# A minibinder against the helix and strand surface of a monooxygenase

The surface covered by the binder combined a helical stretch with a neighbouring β-strand, and offered hydrophobic side chains, accessible backbone groups and several charges. It belonged to an antibiotic biosynthesis monooxygenase from Burkholderiales.

Target sequence: MSIKFIVAIISTSAQHAEDVERALERAVPEVRKESGCLQYDLHRDQTRPGRFVMIERWRDAEALKAHGEAAAFKALSEVLSTRATLDIADLAAVV

Starting minibinder, 85 residues: GRKLSLNADPNEKYSDEELEEIALIFARKFPENLPIGPDGSFLAKSLLNGQKAFEKVTGQKINFFTFFRGAKRFRDEELAERANQ

Co-folded model of the target and the binder:
């Protein structure tokens, strides 16, 4: 089993940026409690207003799947649904 | 491997890799469910609604990240086609 490295990019409009940032902030402590969560760190893109980046590590693929089914992800998804776009990079370490 | 299609047997257990492939087939057949933004991103609601539509069409549950991997492969095909025009 190998660690899953994830970068999620969340982009929103100026209208929604405050609500989206707050929803992301609320998710962080709940997601960090998930047993398979090794890292879940929220960042704001300093040059792109309304662009947020979540940097994530999961113990294995099953931990990431469990996250996608968990209450914290569902609550976050509800806020993002009408407000944001998503892109997700599933990464392999090179070095 | 076995032949994969949208006519999935609802009683059959598919691997995550198989479900990802079926999600790619779904995205190719119903691209209106997964519009691709100018920066290559997806509307969050399109991903969530597309996941539900996949489950309705196939009778198979799919994890969000597994569905996203299929959708992303479709996006990559679409962006590659646009770059060749």
């Amino acid at each position: 089993m190998s660690i899953k490295f994830i970068v999620a990019i969340i982009s929103t409009s100026a209208q929604h940026a405050e609500d989206v940032e707050r929803a992301l902030e609320r998710a962080v402590p709940e997601v960090r409690k998930e047993s398979g969560c090794l890292q879940y760190d929220l960042h704001r893109d300093q040059t792109r207003p309304g662009r947020f980046v979540m940097i994530e590590r999961w113990r294995d693929a099953e931990a990431l799947k469990a996250h996608g089914e968990a209450a914290a992800f569902k609550a976050l998804s509800e806020v993002l649904s009408t407000r944001a776009t998503l892109d997700i990079a599933d990464l392999a370490a090179v070095v | 491997g076995r032949k994969l299609s949208l006519n999935a047997d609802p009683n059959e257990k598919y691997s995550d890799e198989e479900l990802e492939e079926i999600a790619l087939i779904f995205a190719r057949k119903f691209p209106e469910n997964l519009p691709i933004g100018p920066d290559g991103s997806f509307l969050a609601k399109s991903l969530l609604n597309g996941q539900k539509a996949f489950e309705k069409v196939t009778g198979q549950k799919i994890n969000f990240f597994t569905f996203f991997r299929g959708a992303k492969r479709f996006r990559d095909e679409e962006l590659a086609e646009r770059a060749n025009q």

The binder met this surface mainly through its second and third helices and the loops leading into them. All structures and binding effects described here were predicted by computation, and none was measured. Each round made one mutation in the working design, the best variant up to that point, and was judged against it.

## Helix 3 and the target's hydrophobic surface

Round 1, p.Phe64Met, gave a far poorer predicted binder and was dropped. Binder Phe64 had rested against target Phe73, and methionine did too, so the contacts alone did not explain the loss. A flexible chain may have been a poor substitute for a rigid ring against an aromatic partner.

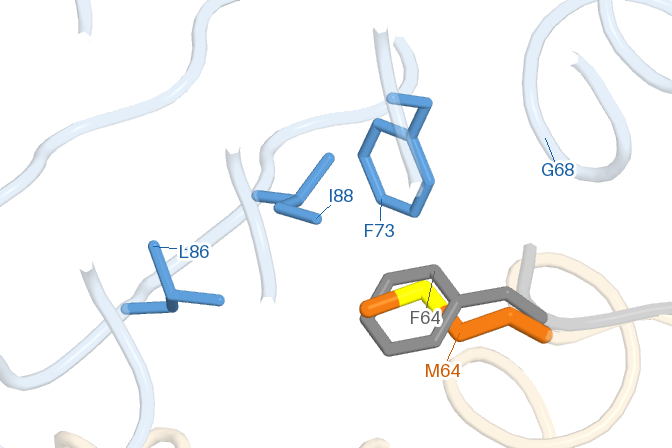
The p.Phe64Met site, with the old side chain in gray, the new one in orange, and target Gly68, Phe73, Leu86 and Ile88 in blue. Dashes in these pictures mark polar contacts in a single prediction; the text follows the consensus of the predictions, so the two can differ.

In round 2, p.Phe65Val ranked worse. Binder Phe65 had spanned target Leu64, His67, Gly68, Phe73 and Ile88, whereas valine reached only Leu64 and Asp90. Hydrogen bonds from binder Asn63 and Lys72 also disappeared, and new packing elsewhere did not compensate. Valine was probably too small to bridge the target's helix and strand.

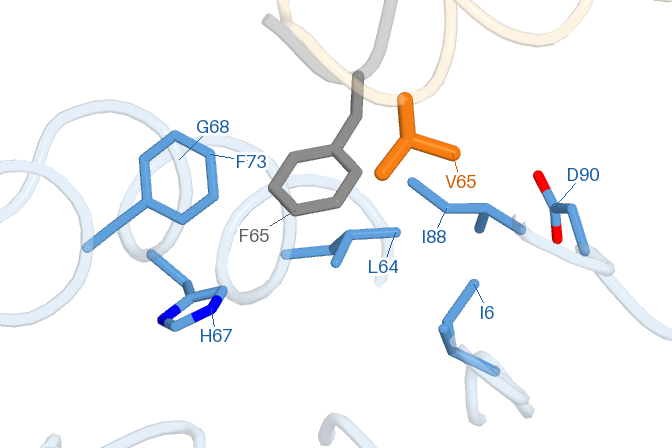
Mutation p.Phe65Val among target Leu64, His67, Gly68, Phe73, Ile88 and Asp90.

Round 3 tried p.Phe65Arg, which ranked far worse, so phenylalanine stayed. Of the ring's partners, arginine retained only target Leu64. Length alone seemed insufficient here, and a charged group was probably costly in such nonpolar surroundings.

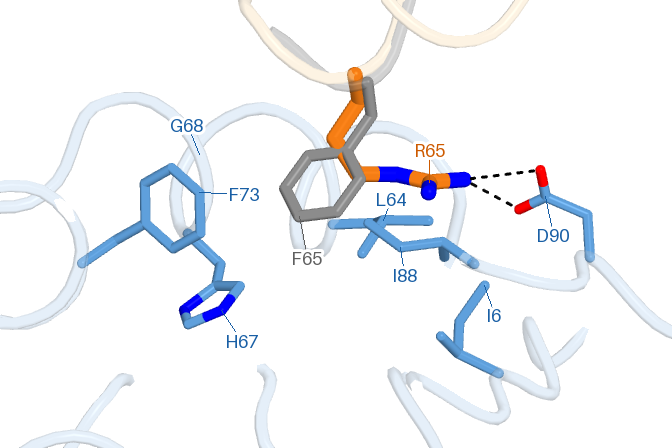
Mutation p.Phe65Arg beside target Leu64, His67, Gly68, Phe73 and Ile88.

With p.Arg69Phe, round 4 produced a better predicted binder, which became the working design. Binder Arg69 had only grazed target Asp90, while phenylalanine lay against both Ile88 and Asp90. The ring plausibly extended the hydrophobic face of helix 3 along the strand.

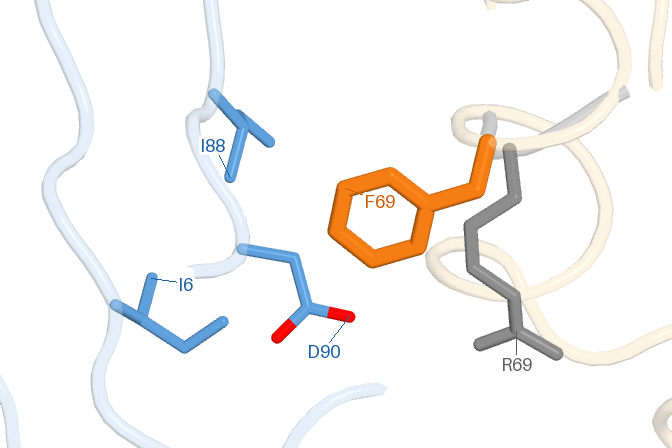
Target Ile6, Ile88 and Asp90 around p.Arg69Phe.

## Helix 2 and the interface loops

Round 5, p.Leu47Arg, ranked far worse and was discarded. Leu47, in binder helix 2, had nestled against target Leu86, which arginine scarcely reached. The likely cost was the exchange of a fitted hydrophobic contact for a poorly accommodated charge.

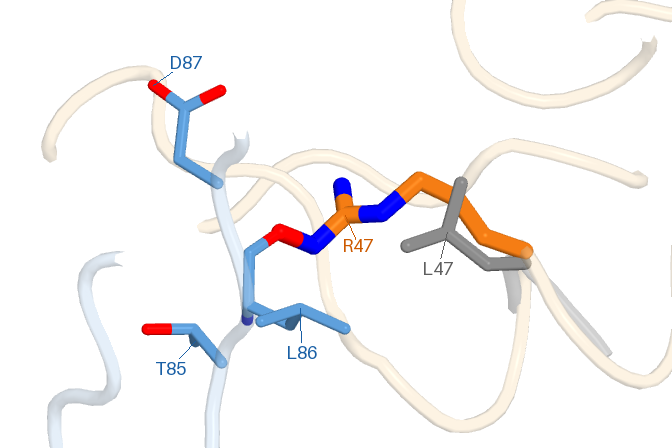
Mutation p.Leu47Arg opposite target Thr85, Leu86 and Asp87.

A far poorer predicted binder came from p.Asn63Trp in round 6. Binder Asn63, just before helix 3, had touched target Lys65 and formed hydrogen bonds to its backbone and to Glu69. The variant could not be placed reliably on the target, leaving its contacts unknown. Tryptophan may have been too bulky for this junction.

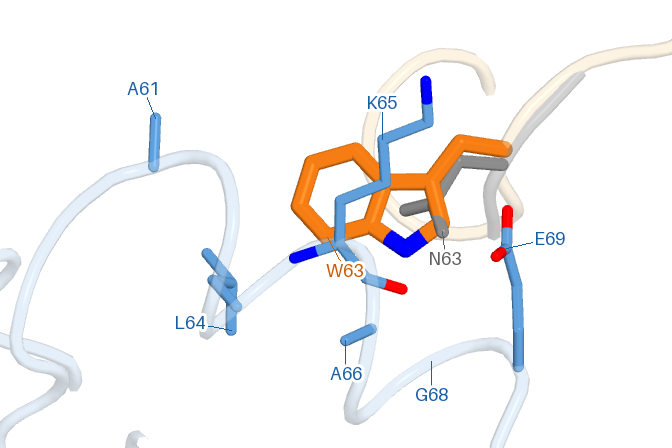
The p.Asn63Trp variant laid onto the earlier design's pose, near target Leu64, Lys65, Gly68 and Glu69.

In round 7, p.Gly37Gln ranked better and joined Phe69 in the working design. This binder loop position had made no steady contact, and glutamine only brushed target Thr85. So light a touch hardly explained the gain, though replacing glycine might have restrained the loop.

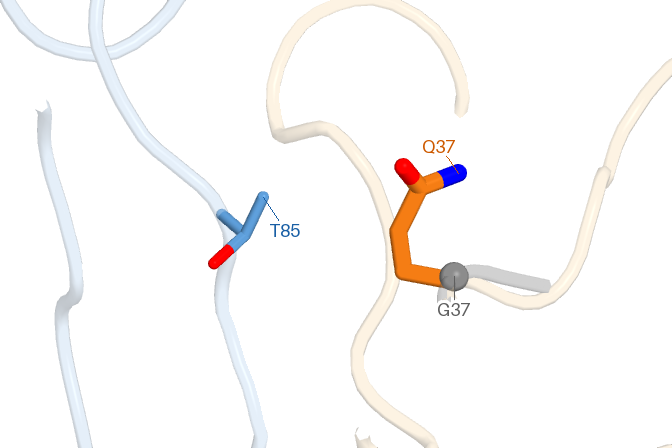
Mutation p.Gly37Gln with target Thr85.

Round 8 introduced p.Phe42Val, a poorer predicted binder that was not kept. The backbone hydrogen bond from this loop residue to target Leu86 survived. Elsewhere, packing against target Ser81 passed from binder Leu48 to Ala44, and binder Lys72 gained a salt bridge to target Asp87. These shifts suggested that the ring had helped position neighbouring parts of the binder.

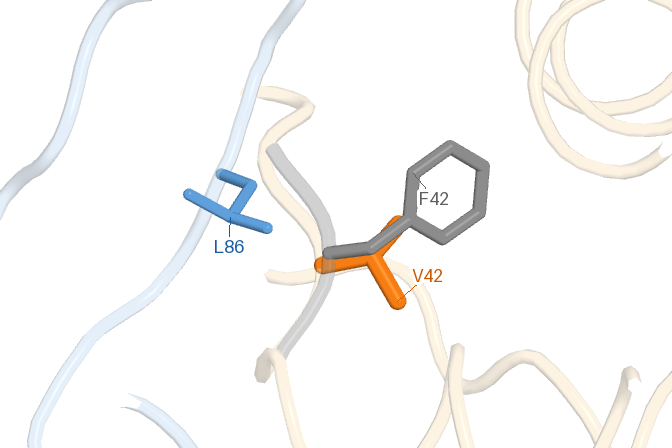
Mutation p.Phe42Val next to target Leu86.

The ranking was essentially unchanged by p.Leu43Asn in round 9, and leucine stayed. This binder loop residue had skimmed target Ala84 and Thr85, and asparagine did likewise while also grazing Ser81. Such marginal contact seemed to place little demand on side-chain chemistry.

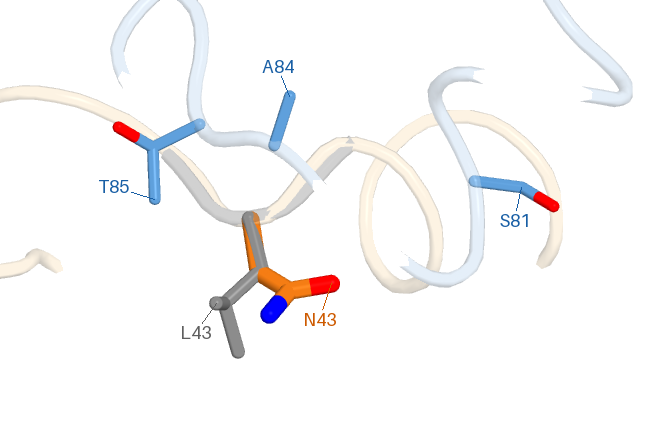
Target Ser81, Ala84 and Thr85 near p.Leu43Asn.

## Polar contacts around the hydrophobic surface

Round 10, p.Asn63Ser, ranked about the same and was not adopted. Serine still touched target Lys65 but lacked asparagine's hydrogen bonds to the Lys65 backbone and Glu69. Together with the tryptophan result, this suggested that modest size mattered more at binder position 63 than those bonds did.

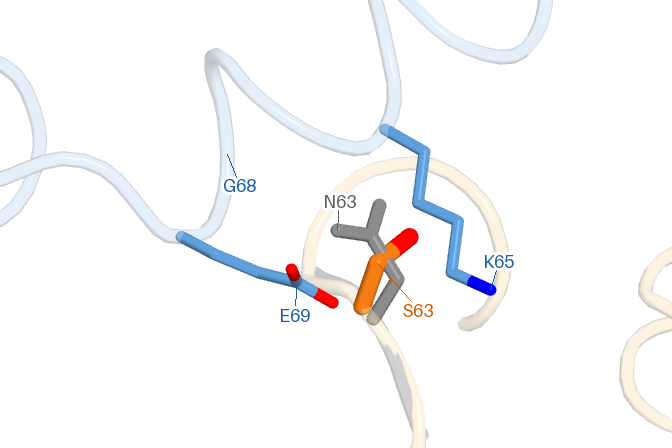
Mutation p.Asn63Ser with target Lys65, Gly68 and Glu69.

In round 11, p.Arg75Leu ranked worse. Arg75, in binder helix 3, had formed a salt bridge with target Asp87, whereas leucine found no steady partner. Binder Lys72 paired with Asp87 instead but lost its hydrogen bond to the target's Ile88 backbone. Arginine, which was retained, apparently allowed both interactions to coexist.

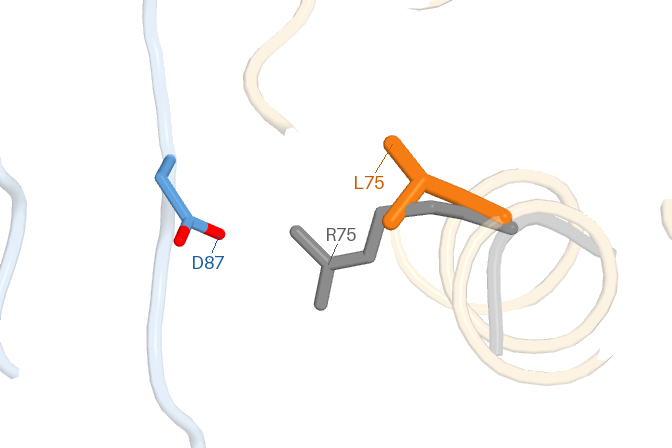
Mutation p.Arg75Leu opposite target Asp87.

Round 12 tested p.Lys45Gln and gave a comparable predicted binder, so lysine remained. This helix 2 residue kept its backbone hydrogen bond to the backbone of target Ser81, and binder Ala44 gained packing against that serine. A main-chain contact would be expected to tolerate the loss of a side-chain charge.

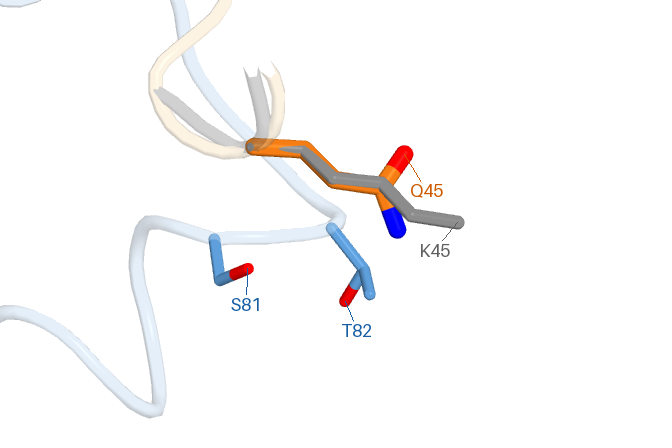
Mutation p.Lys45Gln beside target Ser81 and Thr82.

## The packing faces of helices 2 and 3

With p.Phe68Trp, round 13 ranked about level with the working design, which stood. Tryptophan preserved the packing against target Asp87 and Ile88 and added a hydrogen bond to the Ile88 backbone. However, binder Phe65, Phe69 and Lys72 all lost their contacts with Ile88, so the larger ring may have gained only at its neighbours' expense.

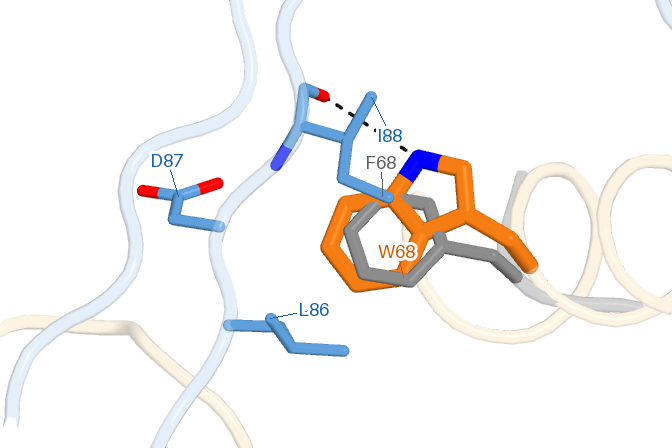
Target Leu86, Asp87 and Ile88 alongside p.Phe68Trp.

Round 14, p.Gly50Ala, made no appreciable difference to the ranking and was set aside. Neither residue at this position in binder helix 2 made steady contact with the target. Alanine generally suits helices better than glycine, but no benefit was evident here.

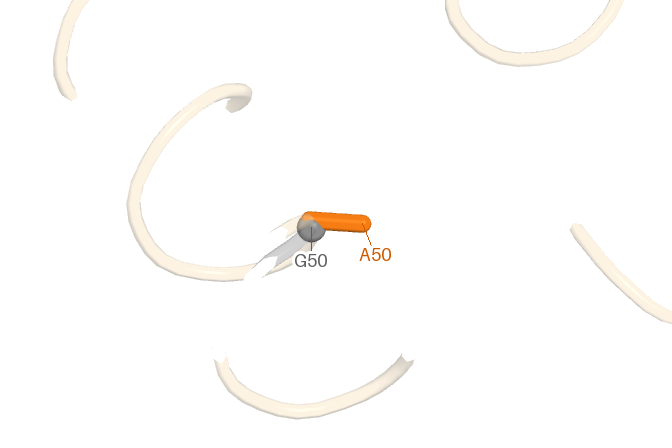
The p.Gly50Ala site, with no target residue close enough to be drawn.

In round 15, p.Ala44Val yielded a better predicted binder and was carried forward. Ala44, at the start of binder helix 2, had lain against target Leu80 and Leu86. Valine met Leu80, Ser81, Ala84 and Thr85 and kept the backbone hydrogen bond to Ala84, while binder Phe64 took up contact with Leu86. The branched side chain probably filled spare room where the target's helix led into its strand.

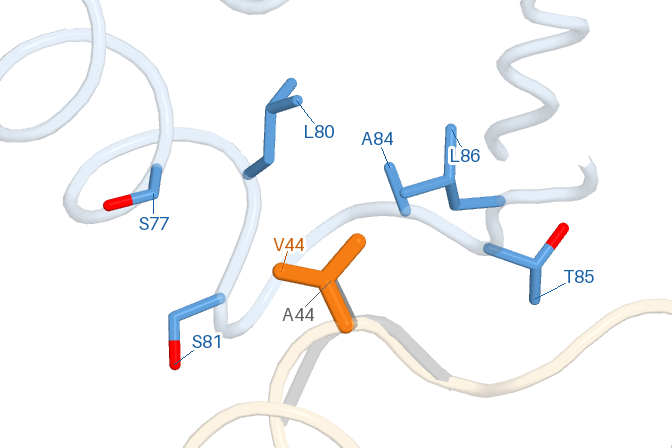
Mutation p.Ala44Val among target Leu80, Ser81, Ala84, Thr85 and Leu86.

Round 16 made p.Phe64Asn, which ranked far worse and was rejected. Binder Phe64 had by now been touching both target Phe73 and Leu86, and the variant had no dependable modelled placement. As with methionine, the result pointed to a need for a large hydrophobic ring, which a short polar amide could not meet.

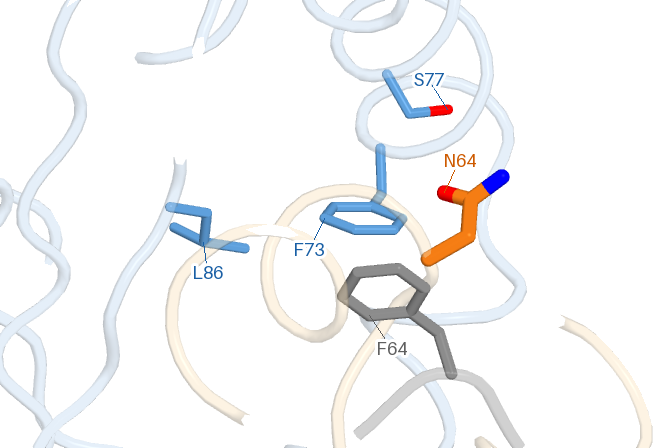
The p.Phe64Asn variant laid onto the earlier design's pose, with target Phe73, Ser77 and Leu86.

In round 17, p.Phe65Tyr ranked much the same, and phenylalanine was kept. Tyrosine preserved the contacts with target Leu64, His67, Gly68, Phe73 and Ile88 and added a hydrogen bond to His67. Set beside valine and arginine, it suggested that the aromatic ring was what counted. The new bond may only have repaid the cost of taking the hydroxyl out of water.

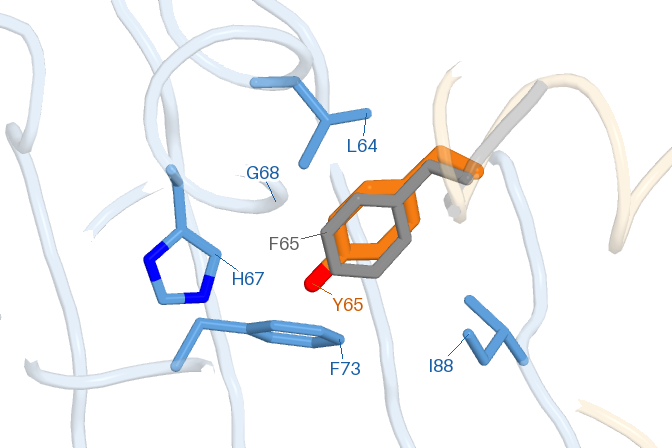
Target Leu64, His67, Gly68, Phe73 and Ile88 around p.Phe65Tyr.

Round 18, p.Lys45Arg, gave a similar predicted binder and left the working design unchanged. Arginine made the same backbone hydrogen bond to target Ser81 as lysine and glutamine had, again implying that this binder position contributed chiefly through its main chain.

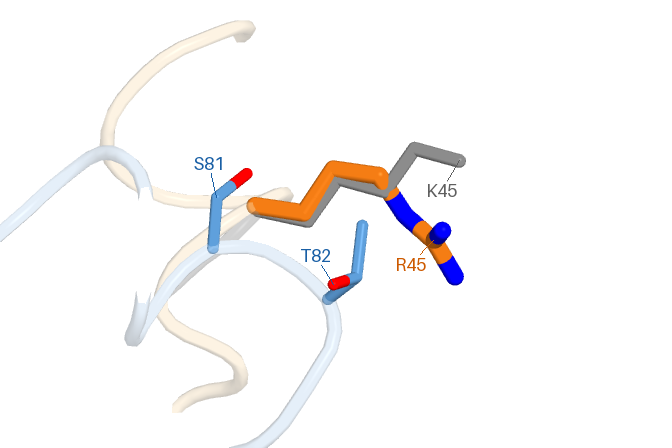
Mutation p.Lys45Arg near target Ser81 and Thr82.

## The interface as a whole

The best design overall carried p.Gly37Gln + p.Ala44Val + p.Arg69Phe. It ranked far better than the start, and its interface was predicted with confidence.

Final sequence: GRKLSLNADPNEKYSDEELEEIALIFARKFPENLPIQPDGSFLVKSLLNGQKAFEKVTGQKINFFTFFFGAKRFRDEELAERANQ

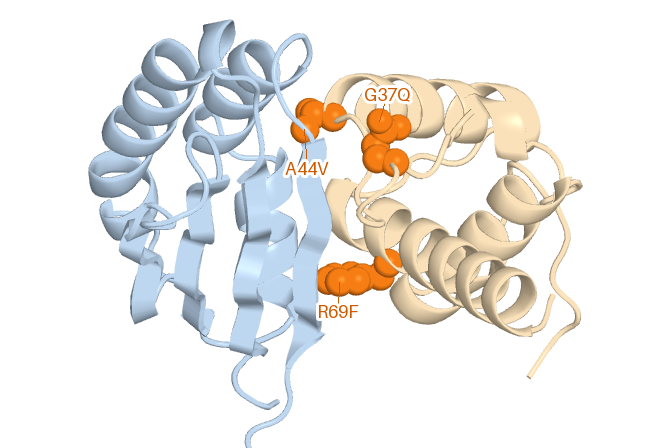
The whole final complex, with the target in pale blue, the binder in pale orange and the side chains that differ from the start as orange spheres.

The predictions favored an aromatic face on binder helix 3: Phe64 against target Phe73 and Leu86, phenylalanine or tyrosine at 65 between the target's helix and strand, and Phe69 over target Ile88 and Asp90. Position 68 accepted phenylalanine or tryptophan. On binder helix 2, they favored valine over alanine at 44, and leucine at 47 against target Leu86. Around this core, they preferred binder Arg75 opposite target Asp87, along with Phe42 and Gln37 in the loop, although the reasons for those loop preferences remained uncertain.

Binder positions 43, 45 and 50 tolerated the substitutions tried, and position 63 accepted either asparagine or serine. The changes to avoid, according to the predictions, were losing the rings at 42, 64 or 65, putting arginine into the hydrophobic contacts at 47 or 65, placing a bulky residue at 63, and removing the positive charge at 75.